Client: The target is a two-component system response regulator from Opitutaceae: MILYVEDEPDDAFFMARAFKQVAGAPPLRVLVDGELAVGYLEGRPPYSDRAEHPLPRVLLLDLNLPRRSGFEVLEWIRRQPHLQQLPVVVFSSSGRTDDRDRATALGVRRYIQKPTSGLGFVQVARELCGLVA

The starting design is a 72-residue minibinder: HLSREERRERRRREARIARRHLERRLGRMLGRELAEALREGSGLSPEELVRMYQEEFRREMREFDEFLRERQ

Co-folded model of the target and the binder:
């Protein structure tokens, strides 16, 4: 399962559609803010049953989230011993060098700039499926 | 403390805003793809290409409406 943290409905829509077009794609689950992401990864209610709410194989994380930013989620993850093996892929509209450098320092597996086309989203979905495999 | 009806009305308004935002973004994406298809000479007439992209746009908007309902 891939966990995608994204508050923007159109990006979530494009990614969900992209996953449907990739054969053998793992399940995609979307959370709409960083607080929900932390709660899920901690296993707080209602996510305490790990058979129903498994830890993801990959976290796909937008940096631009309300209340708790993607960087705040990353920093929190780095303090969690049981999450140190979780591959985190940043998925952001930002092409800023500062953002890439900061994400790299926090140990993200990959930094992917959001594409501007539906085909671009399908290509990202294929790349994410390759990381799970 | 919003009532049940007030919560439904808020969700409808939020869905209309989200739909409008996607409509503009999708229009730009498909418009760019149409312009490239017209330049490349795909073998289809310009009228056929326009119709095909308009149909894709309408289909995507319907799928988005379903997607928003499923998020609730």
């Amino acid at each position: 399962m891939i966990l995608y943290v994204e508050d923007e409905p159109d990006d979530a829509f494009f990614m969900a559609r992209a996953f449907k077009q990739v054969a053998g794609a793992p399940p995609l689950r979307v959370l709409v803010d960083g607080e929900l992401a932390v709660g899920y990864l901690e296993g707080r209610p209602p996510y305490s049953d790990r058979a129903e709410h498994p830890l993801p194989r990959v976290l796909l994380l937008d940096l631009n989230l309300p209340r708790r930013s993607g960087f705040e989620v990353l920093e929190w993850i780095r303090r969690q011993p049981h999450l140190q093996q979780l591959p985190v892929v940043v998925f952001s509209s930002s092409g800023r060098t500062d953002d890439r450098d900061r994400a790299t320092a926090l140990g993200v597996r990959r930094y992917i700039q959001k594409p501007t086309s539906g085909l671009g989203f399908v290509q990202v979905a294929r790349e994410l499926c390759g990381l799970v495999a | 403390h919003l009532s049940r009806e007030e919560r439904r009305e808020r969700r409808r308004r939020e869905a209309r805003i989200a739909r409008r935002h996607l409509e503009r973004r999708l229009g730009r994406m498909l418009g760019r793809e149409l312009a490239e298809a017209l330049r490349e000479g795909s073998g289809l007439s310009p009228e056929e290409l326009v119709r095909m992209y308009q149909e894709e746009f309408r289909r995507e908007m319907r799928e988005f409406d379903e997607f928003l309902r499923e998020r609730q």

Where do they meet?

Consultant: Two binder helices cover a hydrophobic patch formed by target P9, A12, F13 and F14. The first also reaches the target's acidic D10 and D11 and its loop at T116 and S117, while the second meets target R17. All structures and binding outcomes here are computed predictions, not laboratory measurements.

Client: Binder L22, in the first helix, lies against target D10, F13 and F14. Is L22M likely to make the binder stickier?

Consultant: Yes, it is predicted to be much stickier. Methionine touches the same residues, so its flexible, unbranched chain may simply fit the aromatic rings better. This variant becomes the parent, the design on which further mutations build.

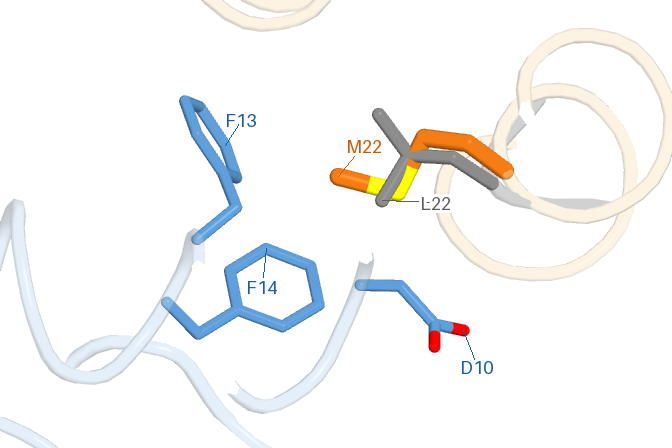
L22M beside target D10, F13 and F14, with the old side chain gray, the new one orange and target residues blue. Each close-up shows one of several predicted models, with close polar atoms joined by dashes; only those that persist from model to model count as bonds in the text.

Client: Binder V50, in the second helix, has no lasting target contact. Would you expect V50A to destabilise the complex?

Consultant: No, predicted stability stays about the same. Alanine is also clear of the target, which probably explains why. The parent keeps V50.

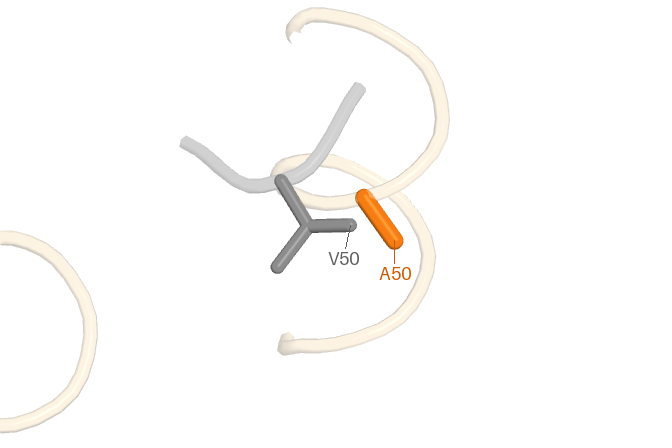
V50A, with no target residue near enough to show.

Client: Binder L44 sits in a loop, off the interface. Does L44R reduce affinity?

Consultant: No, computed affinity seems steady. Arginine stays off the target too, and although a salt bridge appears between binder E63 and target R17, it brings no evident benefit. The parent stands.

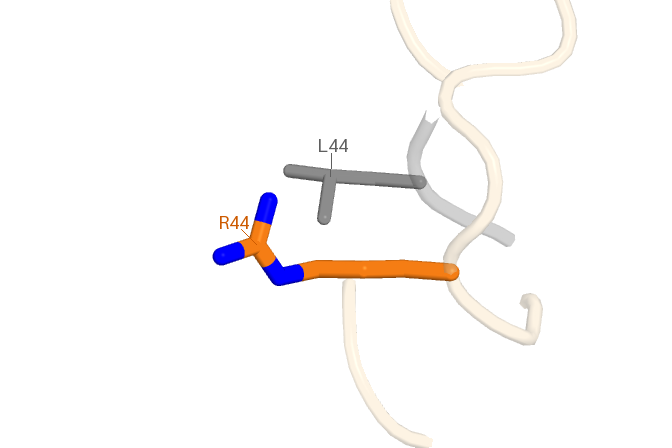
L44R, with no target residue in range.

Client: In the binder's second helix, E55 makes no steady contact and E60 forms a salt bridge with target R17. How does binding shift, if at all, with E55A+E60Q?

Consultant: Predicted binding shifts upward. A55 stays off the target and Q60 rests against R17. Binder E56 and E63 now form salt bridges with that arginine, and binder L26 meets target F14. Thinning a crowd of negative charges may let the remaining glutamates pair better, though neither mutation can take sole credit. Both join L22M in the parent.

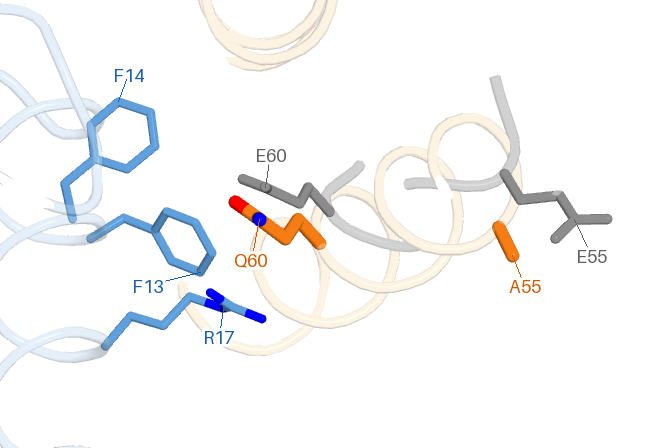
E55A+E60Q with target F13, F14 and R17.

Client: Binder A18 grazes target P9, and binder F67 lies against target A12 and F13. Relative to the parent, is A18L+F67L tighter or looser?

Consultant: Much looser, by prediction, so it is dropped. The variant cannot be placed reliably, leaving its contacts unknown. Crowding at position 18 or loss of the ring at 67 could be responsible.

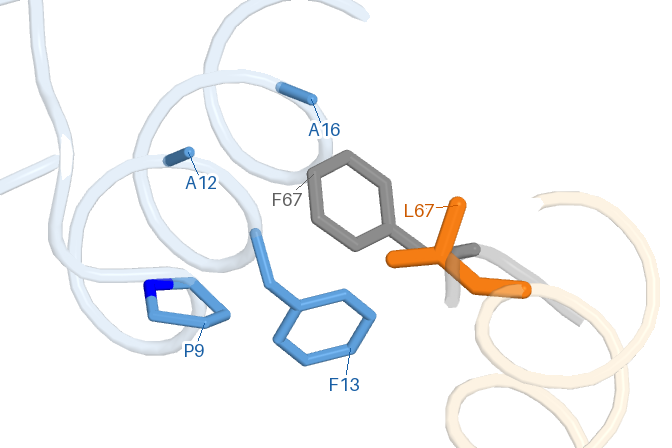
F67L laid onto the parent's pose, with target P9, A12, F13 and A16.

Client: Binder E63 touches target F13 and pairs with R17, while binder F64 covers target P9 and F13. Would E63M+F64S lose grip?

Consultant: Yes, its modelled grip loosens greatly, and the parent stays. No dependable arrangement emerges, but removing a charge partner and an aromatic ring together plausibly strips the second helix of support.

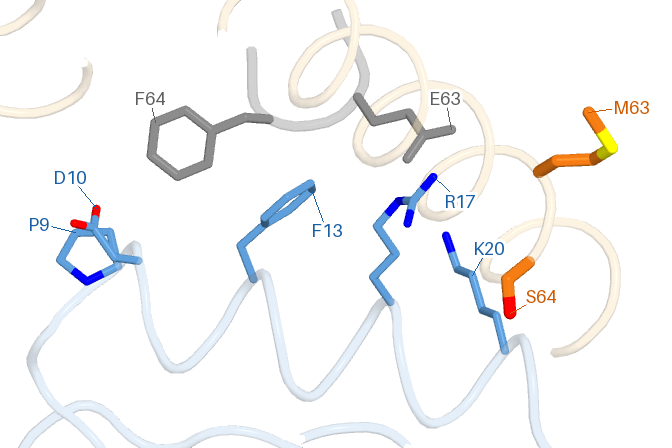
E63M+F64S laid onto the parent's pose, with target P9, D10, F13, R17 and K20.

Client: Binder R59 has no steady contact, and its neighbour Q60 leans on target R17. Is R59E+Q60I likely to be stickier?

Consultant: No, predicted binding is about unchanged. E59 stays unengaged, and I60 touches target F13 as well as R17. However, binder L26 leaves target F14 and binder E56 loses its salt bridge, so gains and losses may cancel. Neither mutation is kept.

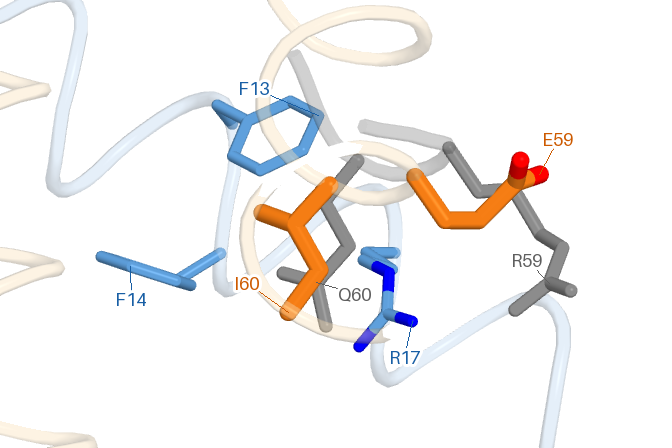
R59E+Q60I with target F13, F14 and R17.

Client: Binder H21 just brushes target D10. Would you expect H21Y+Q60I, again replacing the glutamine beside target R17, to destabilise the complex?

Consultant: No, computed stability is much the same. Y21 settles against D10, and I60 against target F13 and R17. Extra contact apparently need not add strength, and the parent is retained.

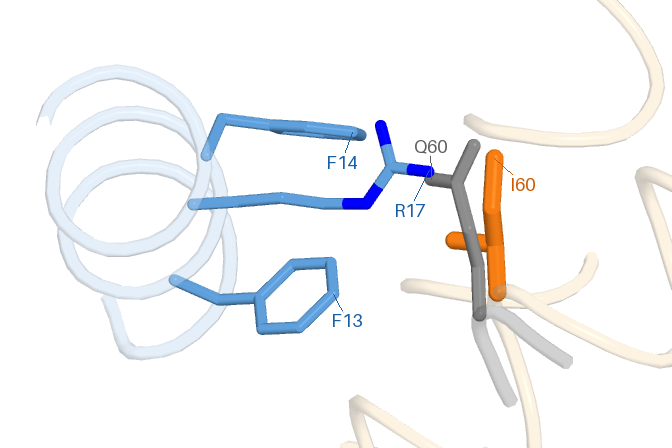
Q60I with target F13, F14 and R17.

Client: Binder L68, late in the second helix, only skims target P9. Does L68I reduce affinity?

Consultant: No, predicted affinity holds steady. Isoleucine sits more fully against P9, but the two similar hydrophobic chains seem interchangeable here. L68 stays.

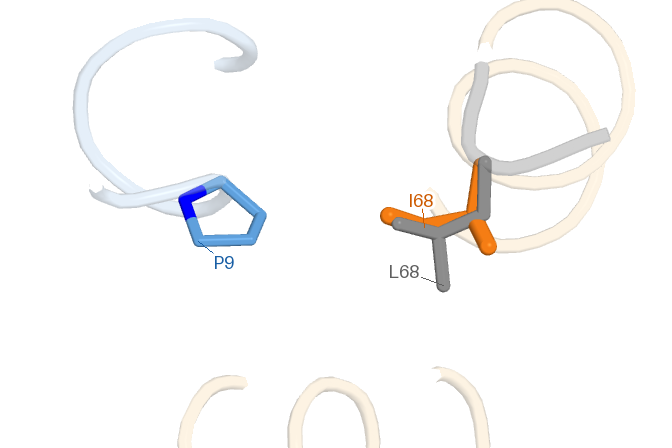
L68I beside target P9.

Client: Binder E56 pairs with target R17, and binder F64 rests on target P9 and F13. Does binding shift with E56V+F64Y?

Consultant: It shifts sharply downward in the predictions, so the parent stands. There is no trustworthy placement to inspect. Valine cannot form the salt bridge, and tyrosine may push a hydroxyl into a hydrophobic contact; either could matter.

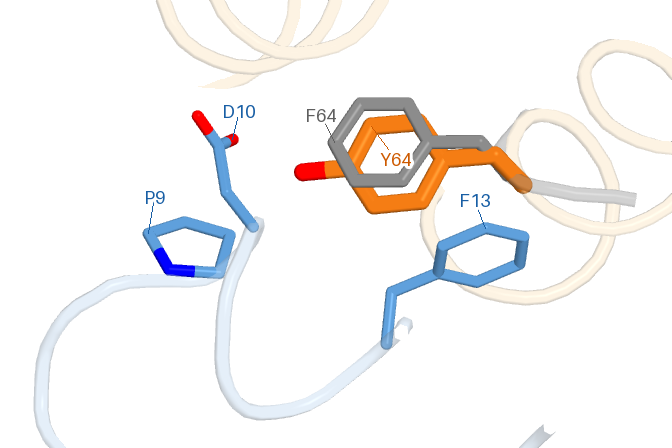
F64Y laid onto the parent's pose, with target P9, D10 and F13.

Client: Binder R32, in the first helix, hydrogen-bonds to the backbone of target T116. Is R32L tighter or looser than the parent?

Consultant: Neither; expected affinity roughly matches. Leucine loses the contact, suggesting that this bond adds little, perhaps because water can replace it. The parent keeps R32.

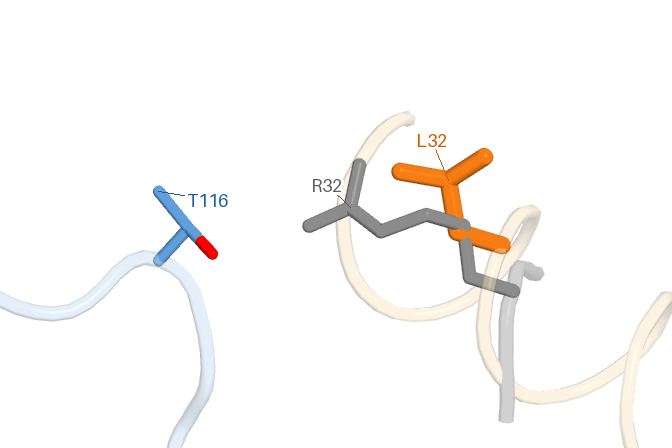
R32L beside target T116.

Client: Binder R25 lies against target D10 and F14 and forms salt bridges with D10 and D11. Binder F67 covers target A12 and F13. Would R25Y+F67I lose grip?

Consultant: Yes, its predicted grip loosens. The binder also sits differently, with Y25 on target A12, F13, A16 and V30, and I67 on target P66. The lost salt bridges may help set its orientation, though both mutations could contribute. The variant is set aside.

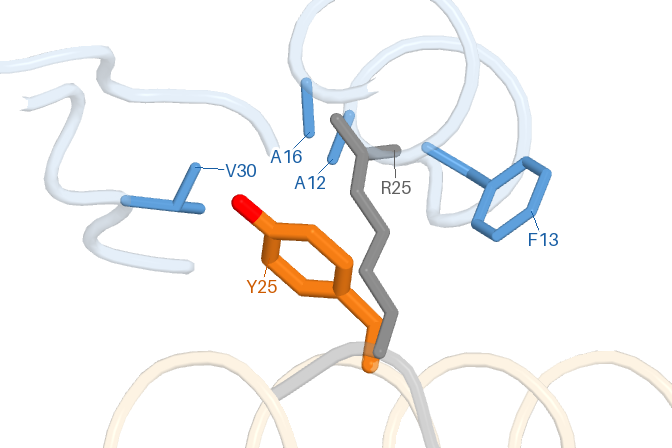
R25Y with target A12, F13, A16 and V30, the parent laid onto the variant's pose.

Client: Binder E33 scarcely reaches target G118, and binder Q60 rests against target R17. Is E33K+Q60E likely to be stickier?

Consultant: No, it is predicted to be far less sticky and is not kept. K33 has no lasting contact. E60 regains its salt bridge with R17, but binder E56 loses its own, and binder R71 comes off target P9. The glutamates may compete for one arginine, although E33K could share the blame.

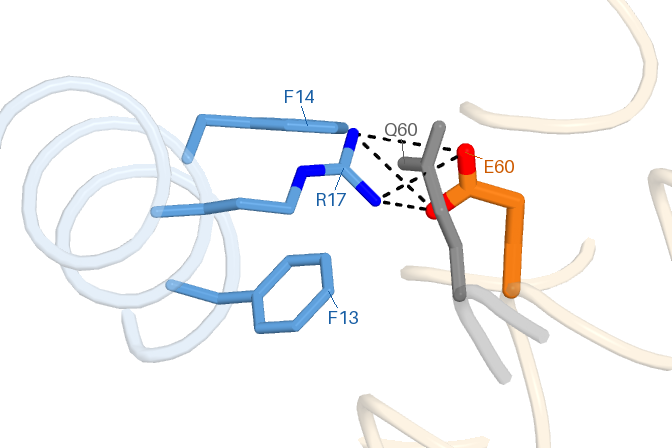
Q60E with target F13, F14 and R17.

Client: Binder R71 touches target P9, while binder R25 engages target D10, D11 and F14. Would you expect R25M+R71K to destabilise the complex?

Consultant: Yes, the modelled complex is greatly destabilised. M25 keeps only F14, and K71 trades P9 for a glancing touch on target V30. Losing the charge pairing with both aspartates is a plausible cause, but is not isolated. Both arginines stay.

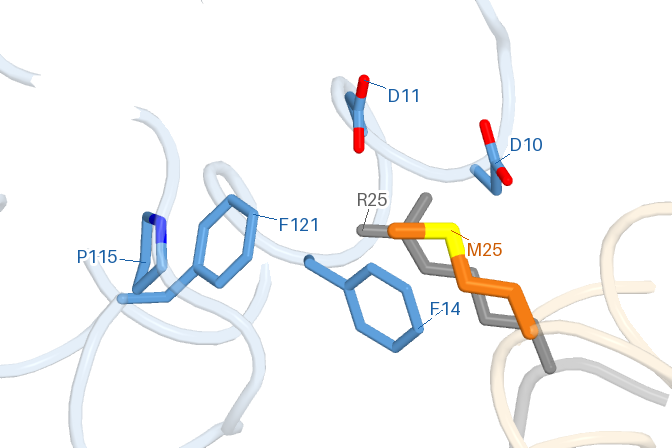
R25M with target D10, D11, F14, P115 and F121.

Client: Does F67I alone, replacing the binder's ring against target A12 and F13, reduce affinity?

Consultant: Yes, computed affinity decreases. I67 keeps F13 but loses A12. Binder Q60 gains target F13 and binder F64 gains target D10, without making up the difference. The broad ring probably spans this surface better, and F67 stays.

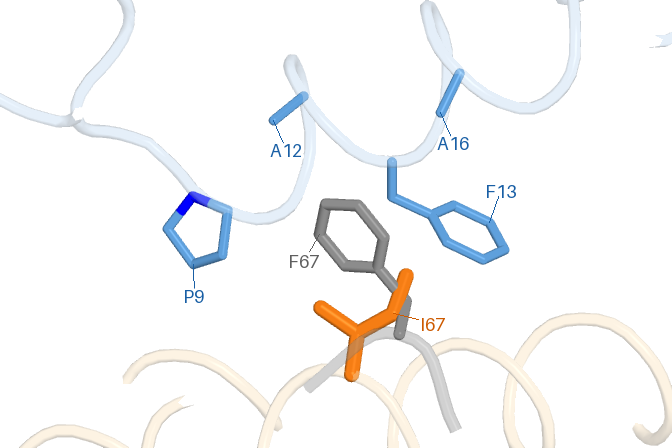
F67I with target P9, A12, F13 and A16.

Client: Binder E56 pairs with target R17, and binder L68 lightly touches target P9. How does binding shift, if at all, with E56Y+L68M?

Consultant: Predicted binding falls steeply, and the variant is dropped. Its placement is too uncertain to give contacts. Tyrosine lacks the charge to pair with R17, which may explain the fall, but L68M cannot be ruled out.

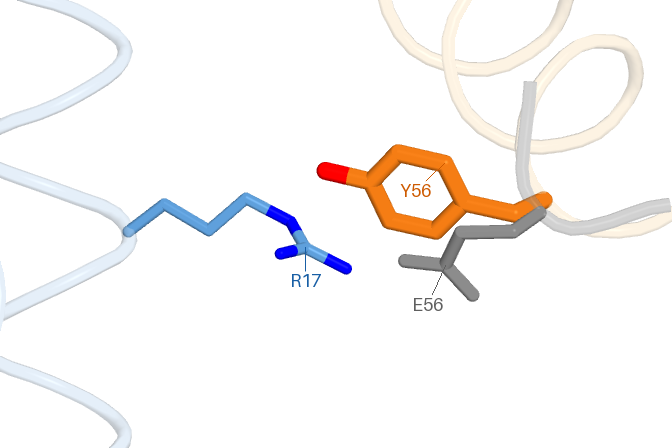
E56Y laid onto the parent's pose, with target R17.

Client: Binder F64 sits against target P9 and F13. Is F64I tighter or looser than the parent?

Consultant: Looser, as modelled. I64 holds F13 but loses P9. Binder M22 and F67 pick up that proline, while M22 leaves target F14. The smaller, branched chain seems to force a poorer fit, so F64 stays.

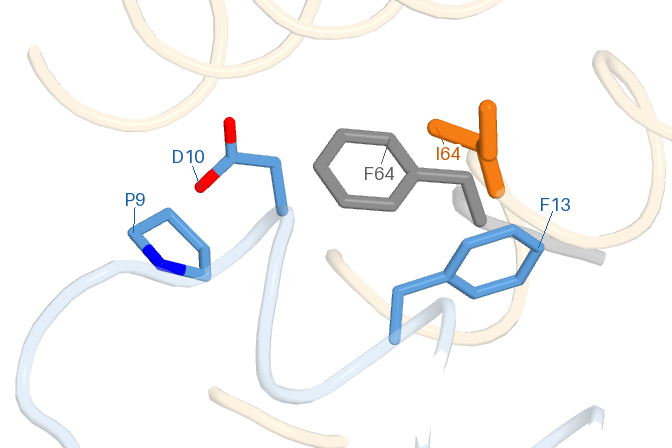
F64I with target P9, D10 and F13.

Client: Which design comes out best overall?

Consultant: L22M+E55A+E60Q, which has a confidently modelled interface and is predicted to bind far better than the start: HLSREERRERRRREARIARRHMERRLGRMLGRELAEALREGSGLSPEELVRMYQAEFRRQMREFDEFLRERQ

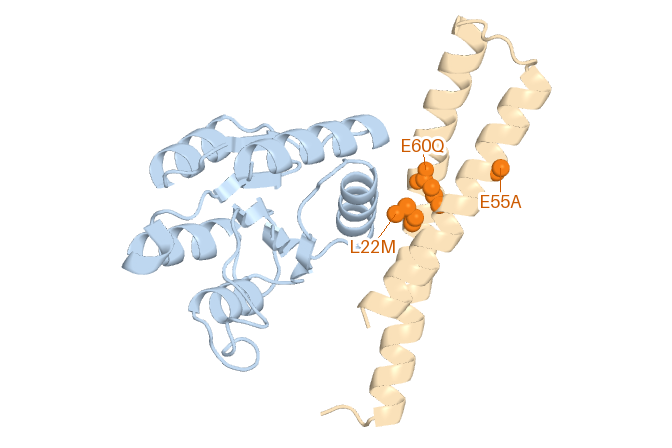
The final complex, with the target pale blue, the binder pale orange and the side chains of L22M+E55A+E60Q as orange spheres.

Client: What does this target want from a binder?

Consultant: The predictions favor a hydrophobic centre flanked by complementary charges. At the centre, they prefer methionine to leucine at binder position 22, against target F13 and F14, with binder L26 and M29 also covering F14. They favor phenylalanines at binder positions 64 and 67, over target P9, A12 and F13; isoleucine alone at either weakens predicted binding.

On the flanks, they favor binder R25 facing target D10 and D11, and binder E56 and E63 facing target R17, with a neutral residue at 60 between them. These charge preferences are less certain because they come from paired mutations.

They argue against shrinking the two rings, removing those salt bridges or crowding R17 with another glutamate. Binder V50A, L44R, R32L and L68I appear tolerated but offer no predicted gain.